The starting design was an antibody Fv that lay across two helices and an adjoining loop of its target, a bacterial acylphosphatase. The structures and binding effects described here all came from prediction, and none was measured. Residues are numbered sequentially along each chain, not by an antibody convention.

Target sequence: MPTVHYIIAGTVQGVGFRRFVMLNAQRLGLRGFVANLEDGTVECVAQGDMDTISELEMLLRQGPHHSDVTSITCTDVDNSRTYTQFRII

Starting design: VH: QVQLLESGAELARPGASVKLSCKASGYNFGIYFMQWVRQRPGQGLEWIGAILPFFDLIRYSQKFKGKATLTADTSSSTASMQLSSLASEDSAVYYCARIEFSKDYWGQGTSVTVSS VL: DIQMTQSPSSLSASLGGKVTITCKANQDIGKFLAWYQHKPGKGPRLLIYYSSKLASGISSRFSGSGSGRDYSFSISNLEPEDAATYYCLQLYSPLYTFGGGTKLEIK

A model of the two together, with the target as the first chain:
């Protein structure tokens, strides 16, 4: 099952970004997680259909009100782990 | 069976305002963006802006800031666009749309005519 | 806002022929580009998404390609109902931008 790892930089913590990502990923039927990292970035792992993951990536660039996404770095990840839900951690 | 039903045609005088509505059905209105697009006679499609009701997230094309105001009422599943300070160049067909990555849904269009 | 330069602005072609339309963005848009058909009195119709993927229910006579800043759209084996105006749309930015459109006449 395709899995993509994202690091989202910019004004992305303390602005409702993780909640925005979780709700959109859940409605899209994706699995994985979203988390704040210590360096001020947000980490997102999305697992599911690659077409649907690309849709989430489009939404990551948009972000919620008061956010400002300046870069997104992505990497394909081996399917060594299966997620059953999409969670904030 | 997603449906977007737009309000009826508008005839307005220069300087007036109009409010167009788009009633959504067949999906969870609050968690999807609603887009607004216009086409003036003989011109191409122009993206106006978008609203995500649950987040009260609103985005405007630079051209339409100050011209268009987007709102949404989740209790009635209705998105609205107010156009202010109408001029002849605002005469157009206005569409609401749910533009997604791989599929979209469009209203039937609302004609706005601004005549002196 | 991202600028989309679409060409040609109009073209005329024969039944059974093939046409190609291009859009150029003023920056890399990562294949977040769609192609639409628009006829008078109807809402726009999605044909191609993510640069090259065929939307559900759309004939394989329509195709798209491209990456970075440069994108192409083609219609093969032209039919009378293909007479319309065609638009690209970039969805890379939170602020979407249509190309200027290409009016296709079938002669």
């Amino acid at each position: 099952m395709p899995t993509v790892h994202y690091i989202i930089a910019g004004t992305v913590q303390g602005v409702g970004f993780r909640r925005f990502v979780m709700l959109n990923a859940q409605r899209l039927g994706l699995r994985g997680f979203v988390a704040n990292l210590e360096d001020g970035t947000v980490e997102c792992v999305a697992q599911g259909d690659m077409d649907t993951i690309s849709e989430l990536e489009m939404l990551l660039r948009q972000g919620p009100h008061h956010s400002d996404v300046t870069s997104i770095t992505c990497t394909d990840v081996d399917n060594s782990r299966t997620y059953t839900q999409f969670r904030i951690i | 069976q997603v449906q977007l039903l737009e309000s009826g045609a508008e005839l307005a005088r220069p300087g007036a305002s109009v409010k167009l509505s788009c009633k959504a059905s067949g999906y969870n209105f609050g968690i999807y963006f609603m887009q607004w697009v216009r086409q003036r006679p003989g011109q191409g499609l122009e993206w106006i802006g978008a609203i995500l009701p649950f987040f009260d997230l609103i985005r405007y094309s630079q051209k339409f800031k100050g011209k268009a105001t987007l709102t949404a009422d989740t209790s009635s599943s209705t998105a609205s666009m107010q156009l202010s300070s109408l001029a002849s160049e605002d005469s157009a067909v206005y569409y609401c749309a749910r533009i997604e990555f791989s599929k979209d849904y469009w209203g039937q269009g609302t004609s706005v005519t601004v005549s002196s | 806002d991202i600028q989309m330069t679409q060409s040609p602005s109009s073209l005329s072609a024969s039944l059974g022929g093939k046409v190609t339309i291009t859009c150029k963005a003023n920056q890399d848009i990562g294949k977040f580009l769609a192609w639409y058909q628009h006829k008078p009195g109807k809402g726009p119709r999605l044909l191609i998404y993510y640069s090259s993927k065929l939307a559900s229910g759309i004939s394989s006579r329509f195709s798209g390609s491209g990456s970075g800043r440069d994108y192409s759209f083609s219609i093969s084996n032209l039919e009378p109902e293909d007479a319309a105006t065609y638009y690209c749309l970039q969805l890379y930015s939170p602020l979407y931008t249509f190309g200027g459109g290409t009016k296709l006449e079938i002669k």

On the first helix, heavy-chain I31 and Y32 rested against target R27, while heavy-chain F54 and F55 covered target L23. Heavy-chain L57 and R59 reached the target loop. On the second helix, heavy-chain F101 and light-chain F32 and L91 gathered around target M58. Light-chain Y49 and K53 held target D51, and light-chain Y92 and Y96 hydrogen-bonded to target R61 and Q62, respectively.

The first design carried heavy-chain Y32F/R59S, and predicted affinity fell sharply. The tyrosine in CDR-H1 had lain against target R27, and the arginine in CDR-H2 had hydrogen-bonded to the backbone of target Q62 and G63. Serine is probably too short to reach that far, but the variant could not be placed reliably, and neither edit could be blamed alone.

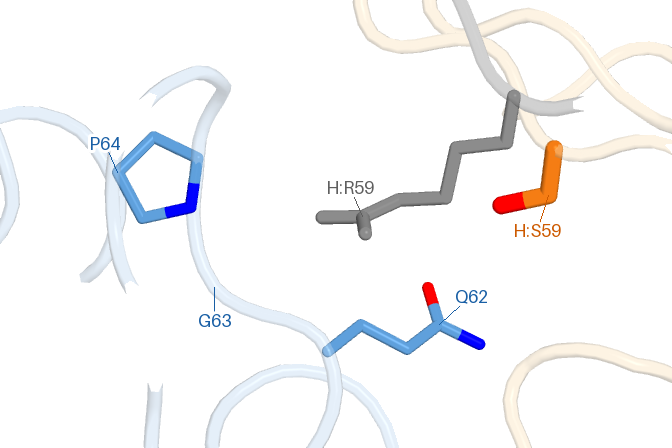
Heavy-chain R59S is shown near target Q62, G63 and P64, with the old side chain gray, the new one orange and target residues blue. Throughout, dashed lines are the polar contacts of just the one model drawn; the description keeps to bonds found in a majority of the models.

Heavy-chain L52F with light-chain Y50F was predicted to improve binding. In CDR-H2, the leucine had only grazed target F20, whereas phenylalanine lay against F20, L23 and N24. Heavy-chain I31 and F33 also gained contact with target L23 and F20, respectively. Light-chain position 50 remained at the margin of target S54. Fuller coverage of a hydrophobic patch was the likelier explanation, although the edits were not separated. This design became the current lead.

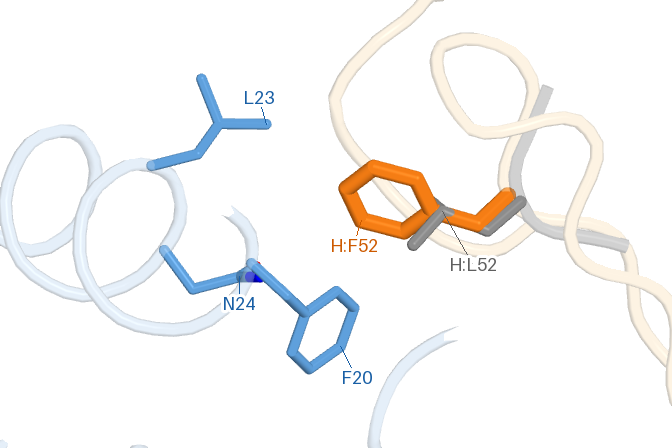
Heavy-chain L52F is shown with target F20, L23 and N24.

With heavy-chain F52V/F55D, the modelled interface deteriorated greatly. Valine made no lasting contact with the target. Aspartate formed a salt bridge with target R19 but gave up the ring's packing on R19, F20 and L23. Heavy-chain I31 and F33 lost contacts too, including the backbone hydrogen bond from I31 to target R27. An exposed ion pair apparently could not repay the loss of so much nonpolar contact.

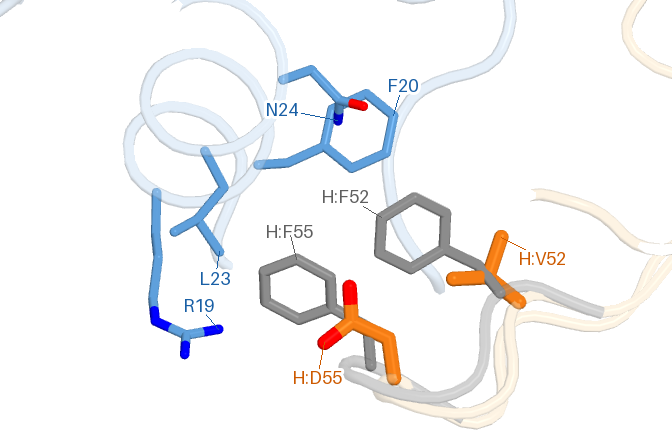
Heavy-chain F52V/F55D is shown with target R19, F20, L23 and N24.

Heavy-chain F101K, in CDR-H3, came out far behind in the prediction. The phenylalanine had covered target D51, S54, E55 and M58, and the lysine variant yielded no dependable pose. The acidic neighbours might seem to invite a positive charge, but the result suggested that nonpolar packing mattered more here.

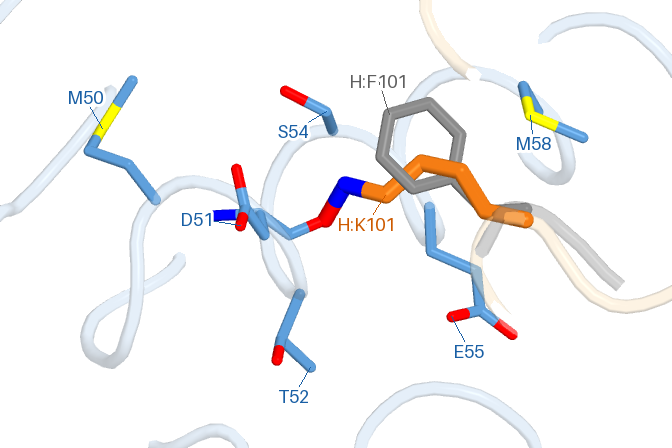
Heavy-chain F101K is shown with target M50, D51, T52, S54, E55 and M58.

Predicted affinity decreased when heavy-chain F101R was combined with light-chain Y49K. Arginine left target M58 to lie against L28 and E55, hydrogen-bonding to the L28 backbone while its own backbone bonded to E55. The lysine, in the framework, exchanged tyrosine's hydrogen bond and packing on target D51 for a salt bridge with E55. The new polar contacts seemed not to make up for those surrendered.

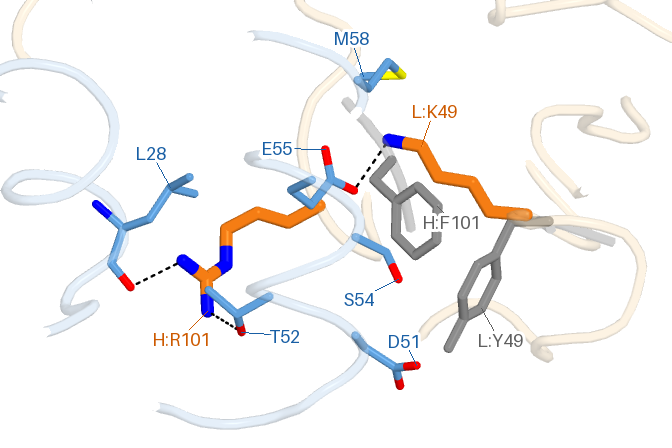
Heavy-chain F101R and light-chain Y49K are shown with target L28, D51, T52, S54, E55 and M58.

Heavy-chain F101L/D104S came out ahead in the prediction. Leucine kept the packing on target S54, E55 and M58 and added a backbone hydrogen bond to E55. A smaller hydrophobic side chain may have let CDR-H3 settle closer. Neither residue at heavy-chain position 104 held a contact, but removing a negative charge from a loop facing an acidic helix could also have helped. Both edits passed into the current lead.

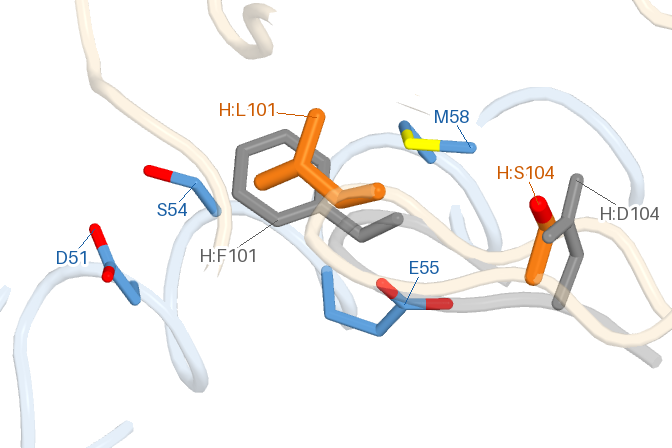
Heavy-chain F101L/D104S is shown with target D51, S54, E55 and M58.

Pairing heavy-chain L101Q with light-chain Y49K was predicted to impair binding severely. Glutamine retained the backbone bond to target E55 but none of leucine's packing, and heavy-chain F52 slipped off target L23. A salt bridge from the lysine to target D51 and new contacts from heavy-chain S102 and light-chain F50 did not compensate. Every polar replacement at heavy-chain position 101 had now fared poorly, although only lysine had been tried alone.

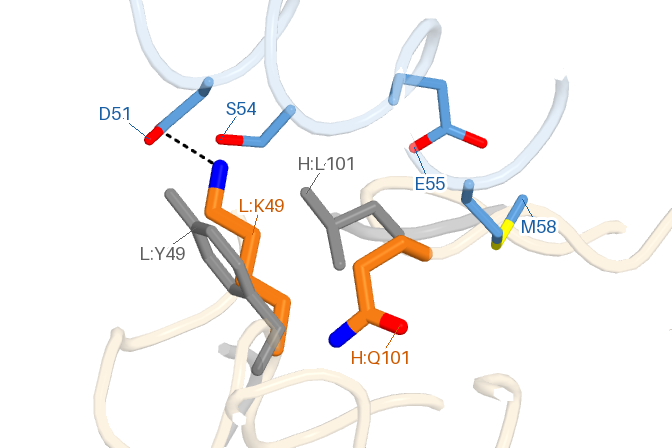
Heavy-chain L101Q and light-chain Y49K are shown with target D51, S54, E55 and M58.

For heavy-chain R59L with light-chain Y92N, predicted affinity fell. Leucine could not reproduce arginine's hydrogen bonds to the backbone of target Q62 and G63. In CDR-L3, asparagine only brushed target R61, against which the tyrosine had packed. Either loss could have been responsible.

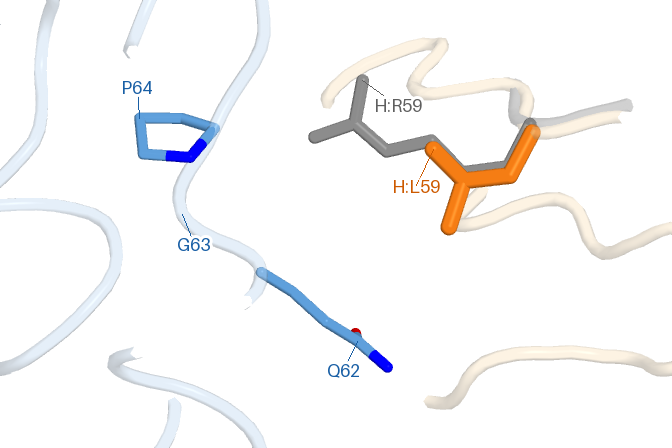
Heavy-chain R59L is shown with target Q62, G63 and P64.

Heavy-chain E100H with light-chain Y92E produced a large decrease in predicted affinity. On paper, the first edit removed a like charge near target E55 and the second offered an opposite charge to target R61. However, no reliable pose emerged, leaving the cause uncertain. As in the previous design, the ring beside target R61 had been removed.

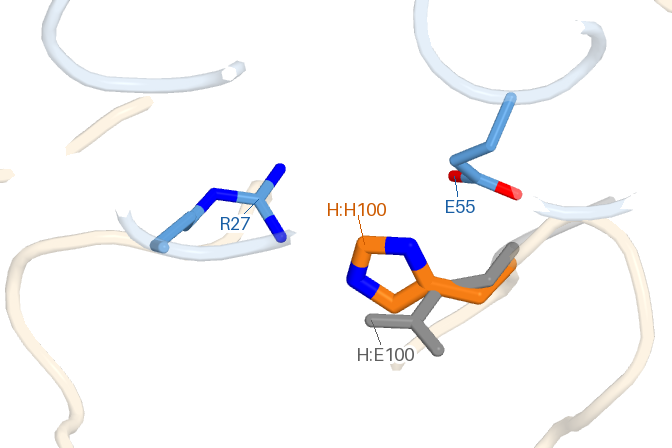
Heavy-chain E100H is shown with target R27 and E55, with the variant laid onto the earlier design's pose.

Heavy-chain Y32F alone left predicted affinity about the same. Phenylalanine lay against target R27 as tyrosine had, so the hydroxyl appeared dispensable. This pointed to heavy-chain R59S as the likelier problem in the first design, though the background had since changed. The current lead kept its tyrosine.

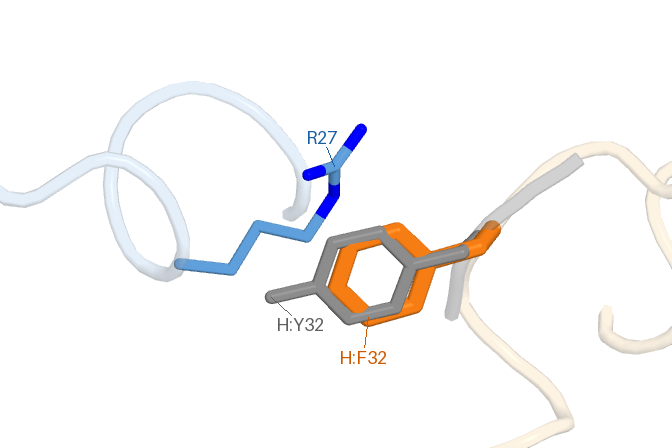
Heavy-chain Y32F is shown with target R27.

Light-chain Y49F also made little difference to the prediction. The hydrogen bond to target D51 disappeared while the ring stayed against that residue. The bond probably contributed little, as is common where water can take its place. The edit was not retained.

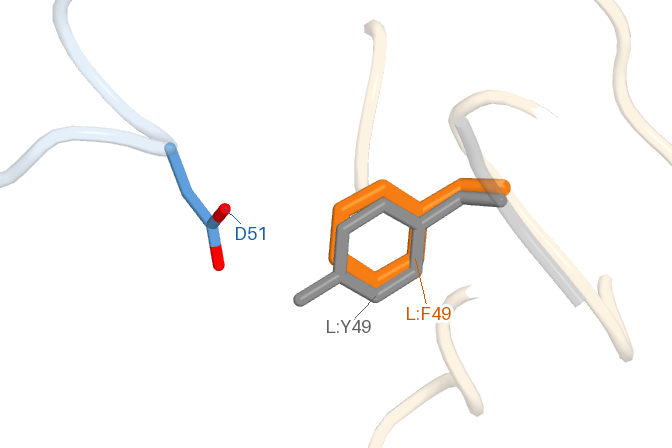
Light-chain Y49F is shown with target D51.

With heavy-chain L57N, predicted affinity held steady. Leucine had rested on target P64. Asparagine touched P64 and H65 and hydrogen-bonded to the backbone of G63 and H65, while heavy-chain R59 gained a bond to the target P64 backbone. The cost of stripping water from these polar groups may have cancelled the gain, and leucine stayed.

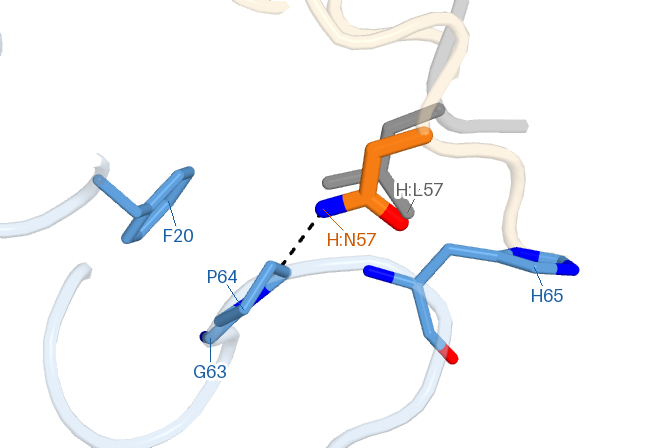
Heavy-chain L57N is shown with target F20, G63, P64 and H65.

Heavy-chain Y32H/D56H came out level with the current lead. Histidine at position 32 preserved the packing on target R27 and added a hydrogen bond, while position 56 lost its faint contact with target H65. Heavy-chain L101 also lost its backbone bond to target E55. These small changes may have offset one another, and neither edit was kept.

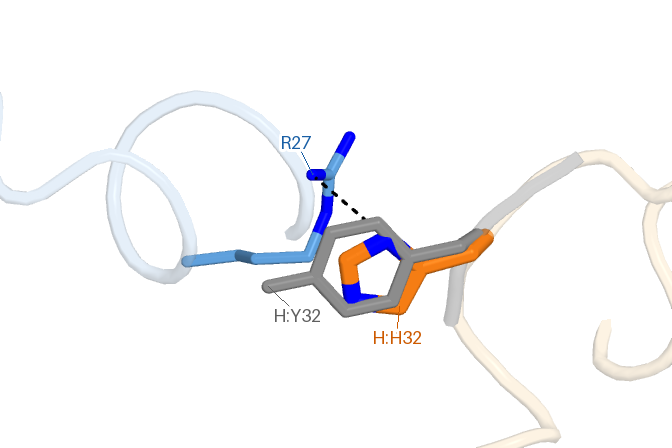
Heavy-chain Y32H is shown with target R27.

The modelled interface improved with heavy-chain F33M, in CDR-H1. Phenylalanine had touched target F20, L59 and Q62, whereas methionine touched only Q62. Heavy-chain I31 and F52 also lost contact with target L23, as did heavy-chain L57 with target P64. The contacts therefore did not explain the gain, though a flexible side chain might have relieved crowding. This design became the current lead.

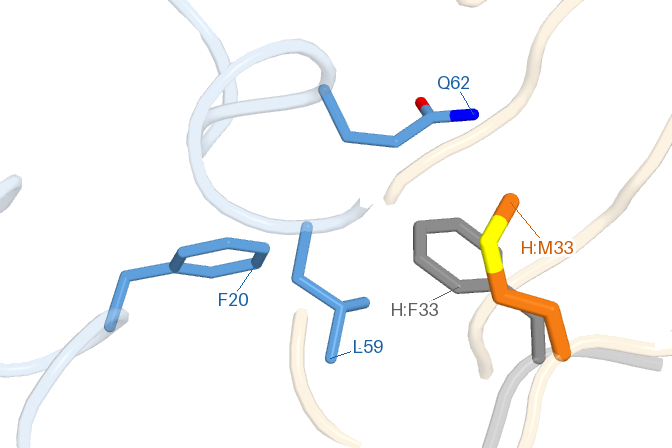
Heavy-chain F33M is shown with target F20, L59 and Q62.

Heavy-chain F54Y was predicted to leave binding essentially unchanged. The ring stayed on target L23 and gained packing and a hydrogen bond with R19. Target R19 again seemed to offer little reward for a polar partner, and phenylalanine was kept.

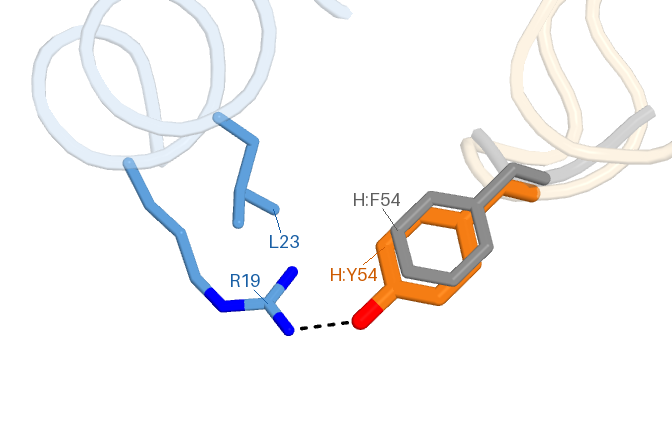
Heavy-chain F54Y is shown with target R19 and L23.

When heavy-chain Y32F was tried on the lead containing F33M, predicted affinity again scarcely moved. Either ring packed against target R27, and the tyrosine remained.

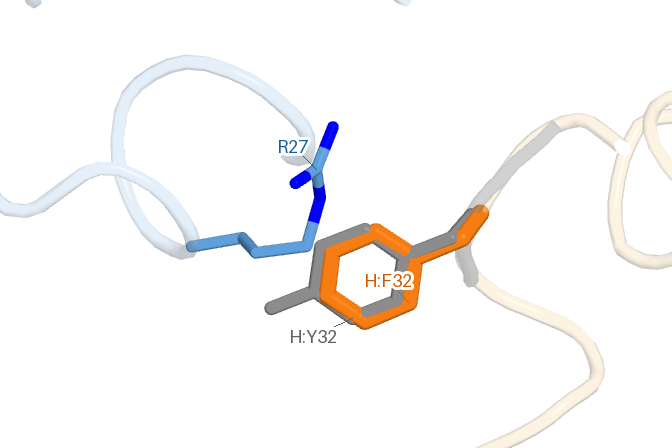
Heavy-chain Y32F is shown beside target R27.

The best design overall thus carried heavy-chain F33M/L52F/F101L/D104S and light-chain Y50F. It came out far ahead of the starting design in the prediction, with a confidently modelled interface.

Final design: VH: QVQLLESGAELARPGASVKLSCKASGYNFGIYMMQWVRQRPGQGLEWIGAIFPFFDLIRYSQKFKGKATLTADTSSSTASMQLSSLASEDSAVYYCARIELSKSYWGQGTSVTVSS VL: DIQMTQSPSSLSASLGGKVTITCKANQDIGKFLAWYQHKPGKGPRLLIYFSSKLASGISSRFSGSGSGRDYSFSISNLEPEDAATYYCLQLYSPLYTFGGGTKLEIK

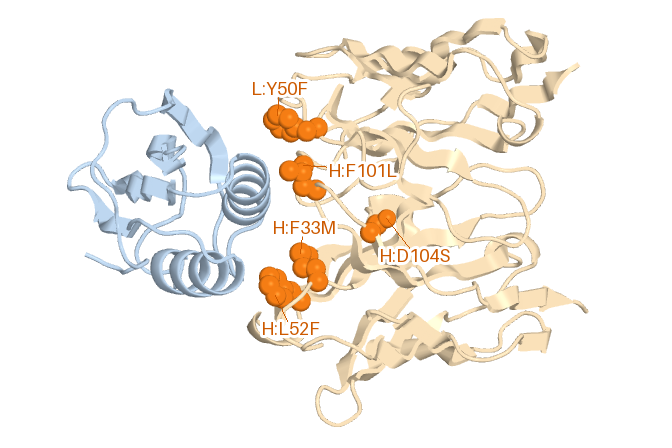
The whole final complex is shown with the target pale blue, the binder pale orange and the side chains that differ from the start as orange spheres.

For this target, the predictions favored nonpolar coverage of both helices. The patch around target F20 and L23 was best served by aromatic rings at heavy-chain positions 52, 54 and 55. The surface around target M58 favored a hydrophobic residue at heavy-chain position 101, leucine in the best design, alongside light-chain F32 and L91. At heavy-chain position 33, facing target Q62, methionine was preferred to phenylalanine.

Around these patches, the predictions favored keeping heavy-chain R59 for the backbone near target Q62 and light-chain Y92 against target R61, although both were only changed in paired edits. Heavy-chain position 32 and light-chain position 49 accepted alternative rings, and extra hydrogen bonds at the rim brought no clear predicted gain. The main thing to avoid was trading a well-packed hydrophobic side chain for a charged or polar one, even where target R19, D51 or E55 offered a salt bridge.